Fitting a small helical binder to a winged helix-turn-helix regulator

The surface this binder covers spans two neighbouring helices, a pair of strands and their adjoining loops on a winged helix-turn-helix transcriptional regulator from Sphingomonadales. It is largely polar and carries several positively charged side chains.

The target sequence: MSRSFDDEGYLGKRLQDVLALATQQIAQVHAARGLVMPVEGTSTLHALAPGTRRSLTEIARQLGQSHQLIAQRLQRLVQQGLATKTADPNDGRRSEYQLTSLGVEQWEILDHFMDDVAIVNRRLFEEIGCDLVAALDAMAKALKHQDYRSRFAEQFAPERLPTT

The starting design, a helical minibinder of 82 residues: MYSERFEKLISLIASEAYEELEKYAEEIESELSDDDADIFYDFLGDLDLLAEKFKNYSPEEALEKMEKYVREKFGDDFLDLI

This is the structural model for those sequences.
Amino acid sequence: MSRSFDDEGYLGKRLQDVLALATQQIAQVHAARGLVMPVEGTSTLHALAPGTRRSLTEIARQLGQSHQLIAQRLQRLVQQGLATKTADPNDGRRSEYQLTSLGVEQWEILDHFMDDVAIVNRRLFEEIGCDLVAALDAMAKALKHQDYRSRFAEQFAPERLPTT
Amino acid sequence: MYSERFEKLISLIASEAYEELEKYAEEIESELSDDDADIFYDFLGDLDLLAEKFKNYSPEEALEKMEKYVREKFGDDFLDLI
Repeated sequence: MSRSFDDEGYLGKRLQDVLALATQQIAQVHAARGLVMPVEGTSTLHALAPGTRRSLTEIARQLGQSHQLIAQRLQRLVQQGLATKTADPNDGRRSEYQLTSLGVEQWEILDHFMDDVAIVNRRLFEEIGCDLVAALDAMAKALKHQDYRSRFAEQFAPERLPTT
Repeated sequence: MYSERFEKLISLIASEAYEELEKYAEEIESELSDDDADIFYDFLGDLDLLAEKFKNYSPEEALEKMEKYVREKFGDDFLDLI
């Protein structure tokens, strides 16, 4: 009998499917709100906060993401006219980033959108009877504490070969 | 002639080995102060642009041209640091 994709053995597949669905739906709302950057670049834009000047390493450290990835995202924001890259007046070998006026407008739209998403998600979690963020955090913590290899070893004795 | 790290960075950029480049760049960055790391990533960005600009030169000639540019902009002390 073939196994259904709905069982607990396909947790990874089910998580991936839900993530893909939510990401696709959020991208449509994101665009409808007038945000002009891809969803993947929004955290980088938000980290530039209006009225501040930030270096690449400060942004990467704040977001906990690789410096190469943040460099690529900052380059995209500069290309779109949402940020400027300027030489540090104290050391011309180093660059700083700040929002343009268009970037500030986009930042404000994004900041309000993030608040709205939190409200919508809270109502969604009430509907399904599960605080999904809390559940995901608990699962991640449990897996960091005791990984799957250990959990399999704890649950199952060695298989016994059948005798004839 | 050129530092081993400088030649390796250029080789990784020229071969478009970006996953390996990211890992190697993080190794170098871990040895740097925050200020030097900011400079290092600007330097990598310039190397990427220069590698495209000099893609039709021999590897040795491209290295020479790129080294001259980065010495002028970033200084000898920075090149010795990495």

Nothing here was measured, and every structure and outcome is a computer prediction. Each candidate was made from the best design so far, called the working design, and compared with it. At the outset the binder had no reliable placement on the target, so its residues had no known partners.

The first candidate made four substitutions in the binder: E to S at position 29 in helix 2, D to S at position 38 and Y to Q at position 41 in helix 3, and K to E at position 73 in helix 4. The combination was predicted to be harmful and was dropped. The binder remained unplaced, and no one substitution could be blamed.

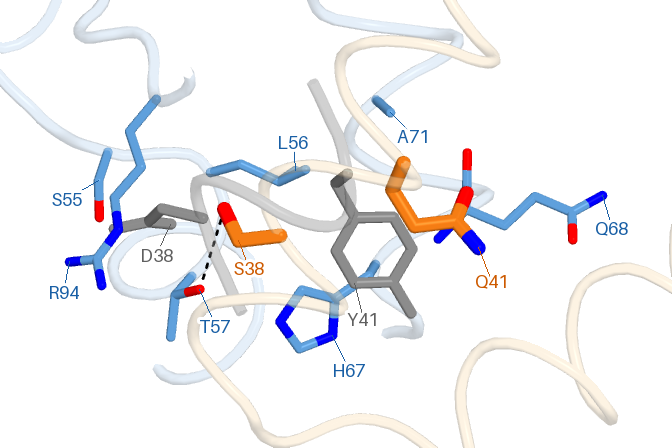
D to S at position 38 and Y to Q at position 41 near target T57, H67 and R94, with old side chains gray, new ones orange and target residues blue. These views use one predicted model apiece and draw its polar contacts as dashes; the description keeps to bonds found in a majority of the models.

Next came E to Y at position 22, trading an acid in helix 2 for an aromatic ring. This was predicted to be damaging. With the binding position still uncertain, no contact could explain why.

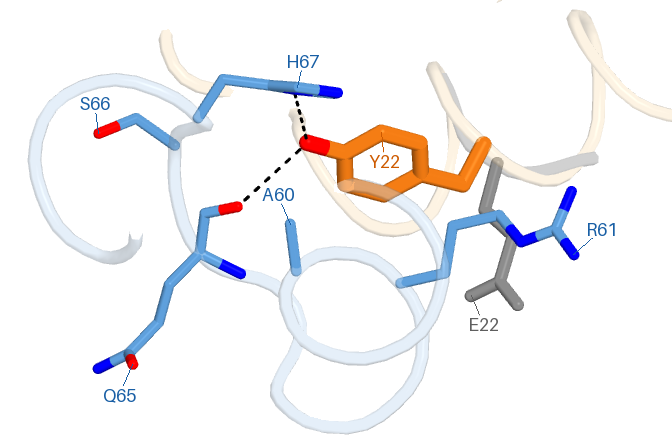
E to Y at position 22 near target R61, S66 and H67, with the old binder overlaid on the new pose.

In helix 3, D to N at position 38 kept the side chain's size and removed its charge. The substitution was predicted to be harmful, and the binder stayed unsettled. An acid may suit this basic surface better, though there were no dependable contacts to show it.

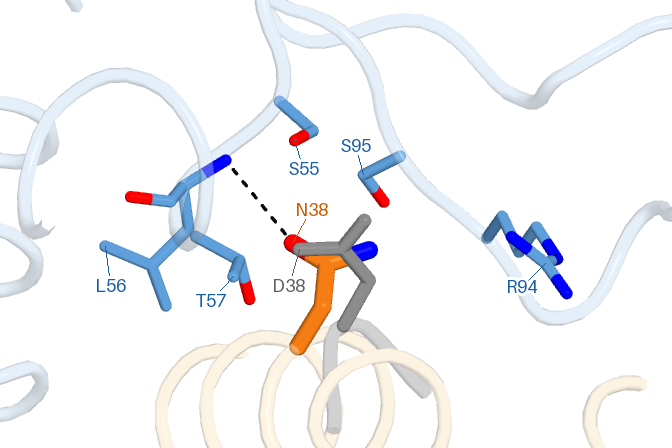
D to N at position 38 near target S55, T57 and R94.

One turn along, D to S at position 42 replaced another acid with a short hydroxyl side chain. It was predicted to be harmless but brought neither a gain nor a clear placement, so the aspartate stayed.

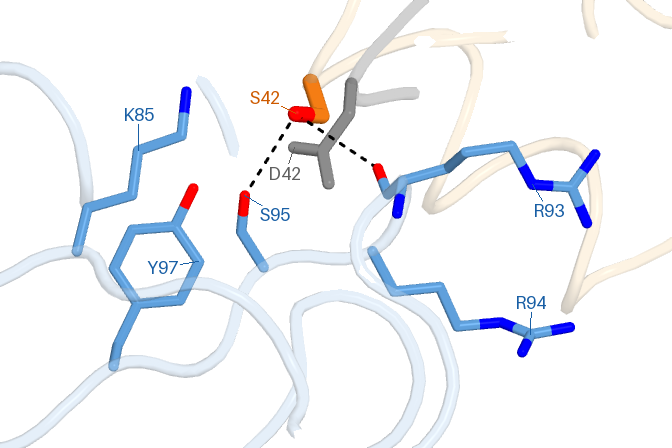
D to S at position 42 near target K85, R93 and S95.

F to W at position 74 enlarged an aromatic ring in helix 4. The larger ring was predicted to be damaging, for reasons the still uncertain complex did not reveal.

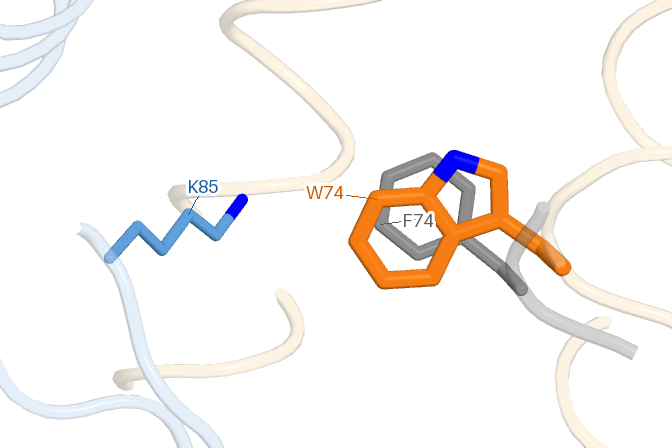
F to W at position 74 near target K85, with the old binder overlaid on the new pose.

A to G at position 37 removed a methyl group from helix 3. Although glycine tends to loosen helices, it was predicted to be tolerated. The binder was no better placed, and the alanine remained.

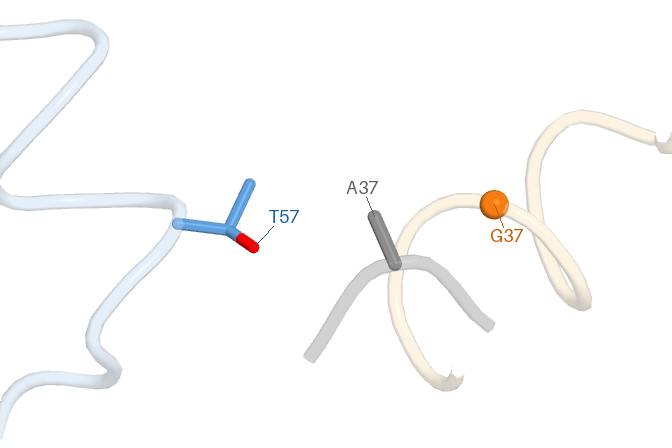
A to G at position 37 near target T57.

Another candidate paired D to W at position 42 with L to Q at position 44, both in helix 3. Together they were predicted to be harmful, again with no trustworthy interface. Either the added bulk or the loss of a hydrophobic leucine could have been responsible.

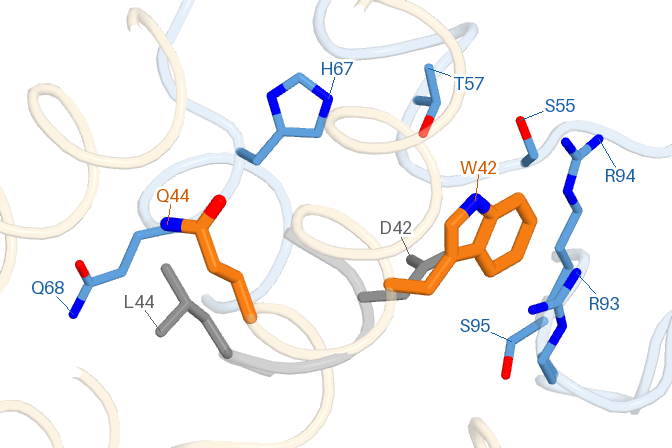
D to W at position 42 and L to Q at position 44 near target T57, H67 and R94, with the old binder overlaid on the new pose.

D to N at position 42 swapped the same aspartate, still without known partners, for its amide. This was predicted to be helpful, and the candidate became the working design. The binder now had a well-defined position, with N42 hydrogen bonding to the target's K85 and S95 and to the backbone of R93. Losing the charge was probably not the whole reason, since serine had made no difference. Asparagine reaches farther than serine and, unlike aspartate, can donate hydrogen bonds as well as accept them.

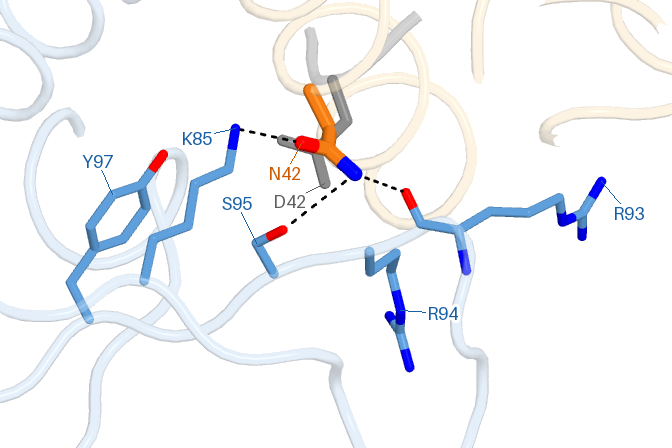
D to N at position 42 near target K85, R93 and S95.

The next candidate combined L to Q at position 21, E to L at position 29, D to Y at position 38 and Y to E at position 41. In the working design, L21 grazed the target's Q68, and E29 lay against and hydrogen bonded to its H67. D38 hydrogen bonded to target S55 and T57, including the T57 backbone, and rested against T57 and R94. Y41 sat on target L56, H67 and Q68. The set was predicted to be severely damaging, and the defined placement vanished. Disturbing so many fitted contacts at once probably explains this, though the loss cannot be divided among the substitutions.

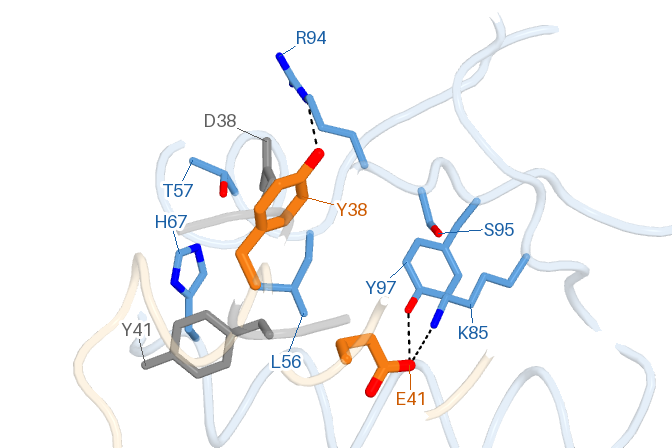
D to Y at position 38 and Y to E at position 41 near target L56, T57, H67 and R94.

F to L at position 74 removed a ring that lay against the target's R93. Leucine was predicted to be harmful, and it too left the binder without a reliable position. A flat ring may support arginine better than a branched chain does. Not just any ring seemed to serve, as tryptophan had fared poorly in the starting design.

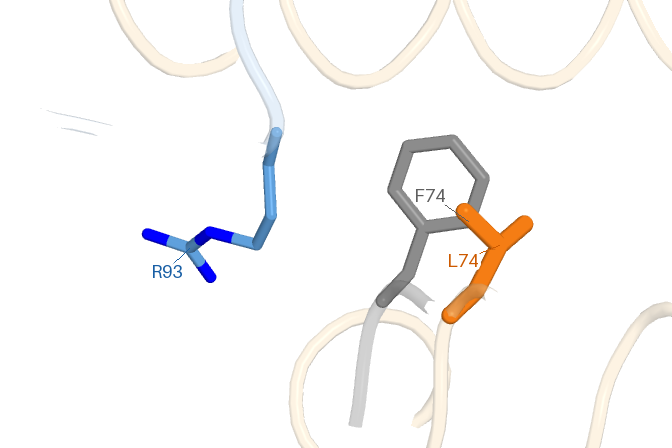
F to L at position 74 near target R93.

D to H at position 35, early in helix 3, replaced an aspartate that formed a salt bridge with the target's R94. The histidine was predicted to be advantageous and was carried forward. It hydrogen bonded to target D91 and packed against both D91 and R94. That loop presents an acid beside a base, and histidine can plausibly suit both, whereas aspartate would attract one and repel the other.

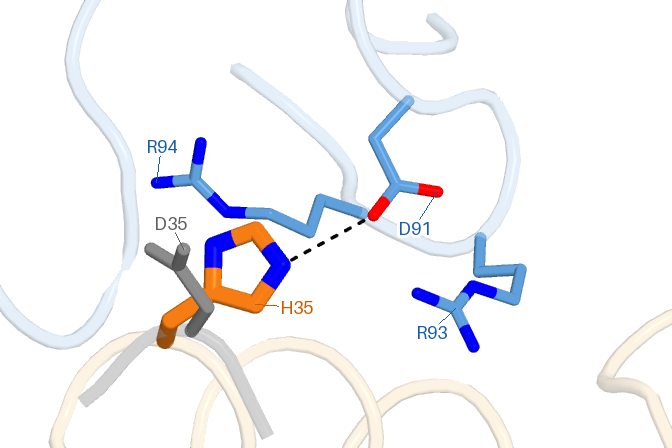
D to H at position 35 near target D91, R93 and R94.

L to F at position 32 was then tried with A to I at position 37. L32, in the loop before helix 3, had no lasting contact with the target, while A37 only brushed its T57 and H67. The pair was predicted to be very helpful, and both joined the working design. I37 now packed against T57 and H67, and F32 still had no steady partner. The larger hydrophobic side chain at 37 probably filled space that alanine left open, which fits the lack of gain from glycine. F32 may also have contributed from within the binder, since the two were never separated.

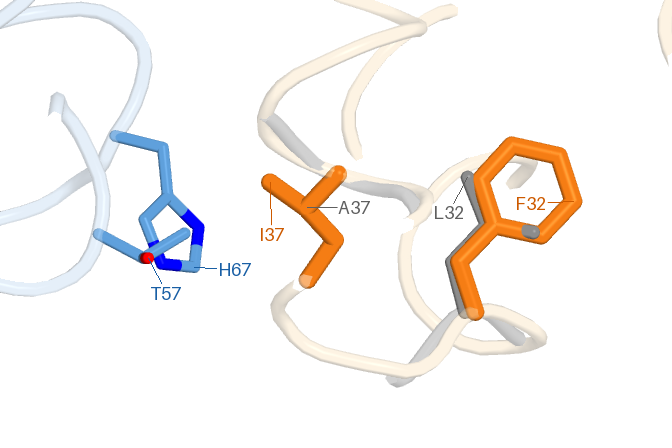
A to I at position 37 and L to F at position 32, with target T57 and H67.

The following candidate brought together E to Y at position 22, E to Q at position 26, G to E at position 45 and F to Y at position 74. E22 lay against the target's Q68 and hydrogen bonded to it through the binder's backbone. E26 just reached Q68, and G45 had no consistent contact. F74 rested on target R93 and made a backbone hydrogen bond to it. This group was predicted to be advantageous, and all four were kept.

Y22 packed against the target's Q68 and Q72 and hydrogen bonded to Q72, while E45 formed a salt bridge with its K85. Q26 lightly touched target S66 and Q68, and Y74 preserved the phenylalanine's contacts. The added ring and the new charge pair are plausible sources of the gain, but neither was isolated here. The same tyrosine at 22 had been a setback in the unplaced starting design, so any benefit from it probably depends on the rest of the interface.

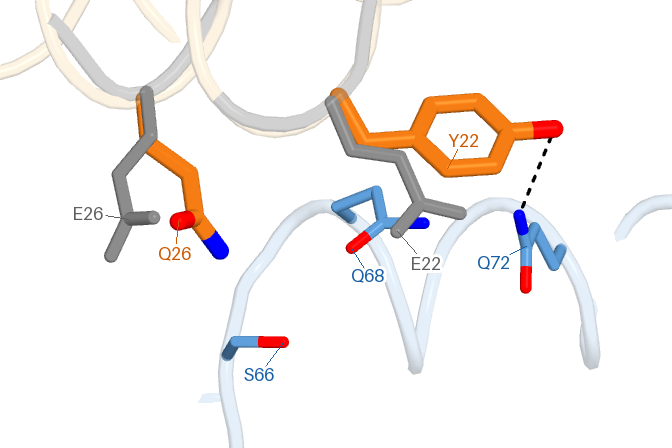
E to Y at position 22 and E to Q at position 26 near target S66, Q68 and Q72.

S to A at position 15 changed a helix 1 residue with no regular target contact. It was predicted to be harmless, with no gain to justify keeping it. The alanine likewise stayed clear of the target.

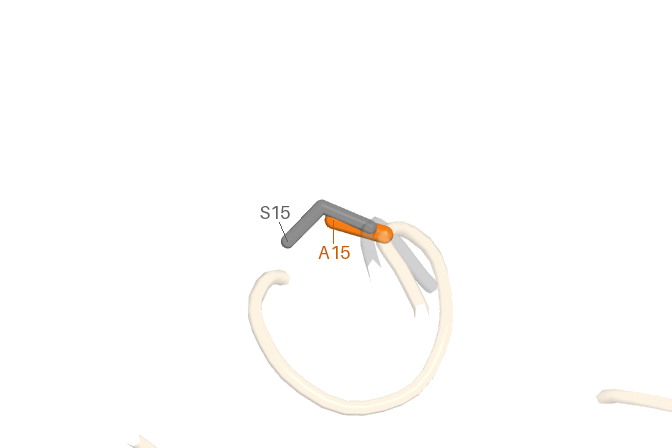
S to A at position 15, with no target residue close enough to draw.

A to N at position 17, in a loop, came with D to E at position 77, in helix 5. Neither original residue held a contact with the target. Both together were predicted to be tolerated, and the working design stood. The replacements found no partners either, which probably explains the lack of effect.

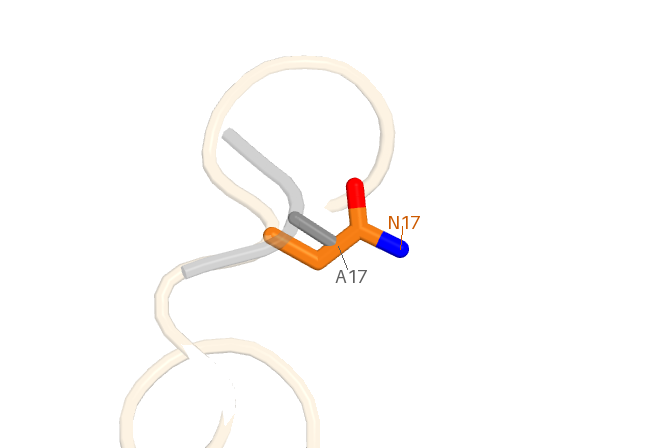
A to N at position 17, with no target residue close enough to draw.

R to K at position 5 exchanged one basic side chain for another at a helix 1 site off the interface. Lysine was predicted to be harmless and was not adopted. It kept the charge and made no steady contact, so little changed.

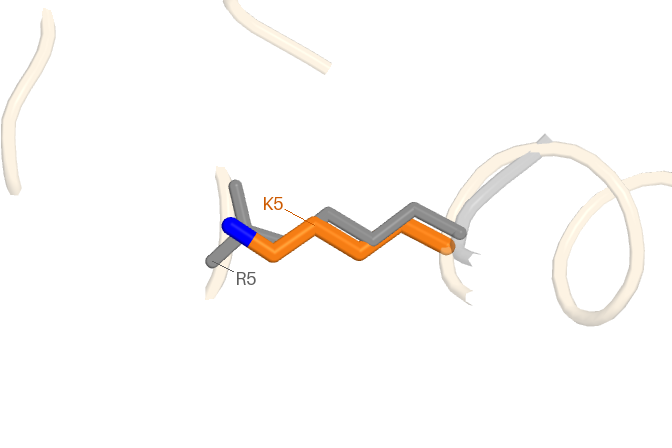
R to K at position 5, with no target residue close enough to draw.

A further candidate combined D to S at position 34, I to L at position 39, Y to M at position 41 and Y to F at position 74. D34 rested on the target's T57 and formed a salt bridge with its R61. I39 packed against target R93 and R94, Y41 covered L56, H67, Q68 and A71, and Y74 lay on R93 with its backbone hydrogen bond. These substitutions were predicted to be strongly harmful and were discarded.

S34 kept T57 but lost the salt bridge, and M41 reached only L56 and H67. L39 and F74 retained their predecessors' contacts. Elsewhere, the binder's H35 stopped packing against target D91, and its D77 gained a salt bridge with target R93. The missing charge at 34 and the narrower coverage at 41 are the likeliest causes, although neither was tested alone.

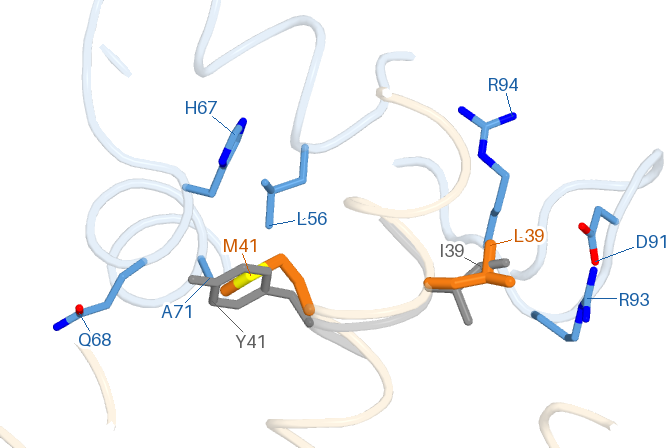
Y to M at position 41 and I to L at position 39 near target L56, H67, Q68, R93 and R94.

The best design overall was therefore the existing working design, which had gained Y22, Q26, F32, H35, I37, N42, E45 and Y74. It was predicted to be far better than the start, with a confidently modelled interface.

Its sequence: MYSERFEKLISLIASEAYEELYKYAQEIESEFSDHDIDIFYNFLEDLDLLAEKFKNYSPEEALEKMEKYVREKYGDDFLDLI

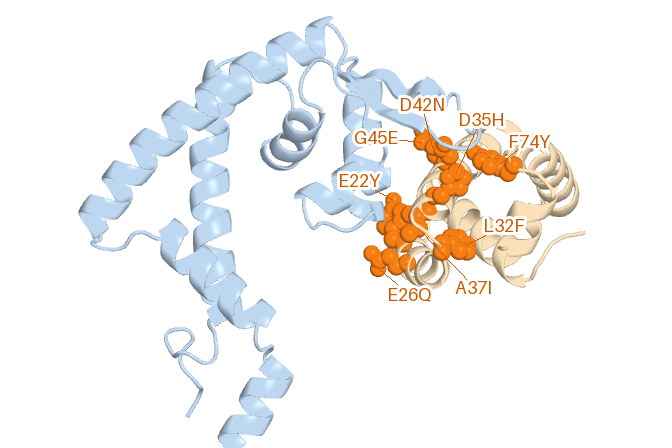
The whole final complex, with the target pale blue, the binder pale orange and side chains that differ from the start as orange spheres.

The predictions favor a binder whose helix 3 carries most of the interface. The clearest preferences are a small amide at binder position 42, bonding to the target's K85, S95 and R93 backbone, and a histidine at 35 beside target D91 and R94. Acids at binder positions 34, 38 and 45 pair with target R61, R94 and K85, respectively, and the one at 38 also bonds to S55 and T57. Between these polar contacts, the models favor hydrophobic packing from isoleucine at 37 on target T57 and H67, a branched side chain at 39 on R93 and R94, and tyrosine at 41 across L56, H67, Q68 and A71.

At the edges, the binder's E29 meets target H67, its Y22 covers Q68 and Q72, and a phenylalanine or tyrosine at 74 supports R93. The predictions argue against leucine or tryptophan at 74 and against removing the acid at 38. They also caution against giving up the acid at 34 or the ring at 41, though that evidence comes only from combined substitutions. Mild changes away from the interface offered no predicted gain.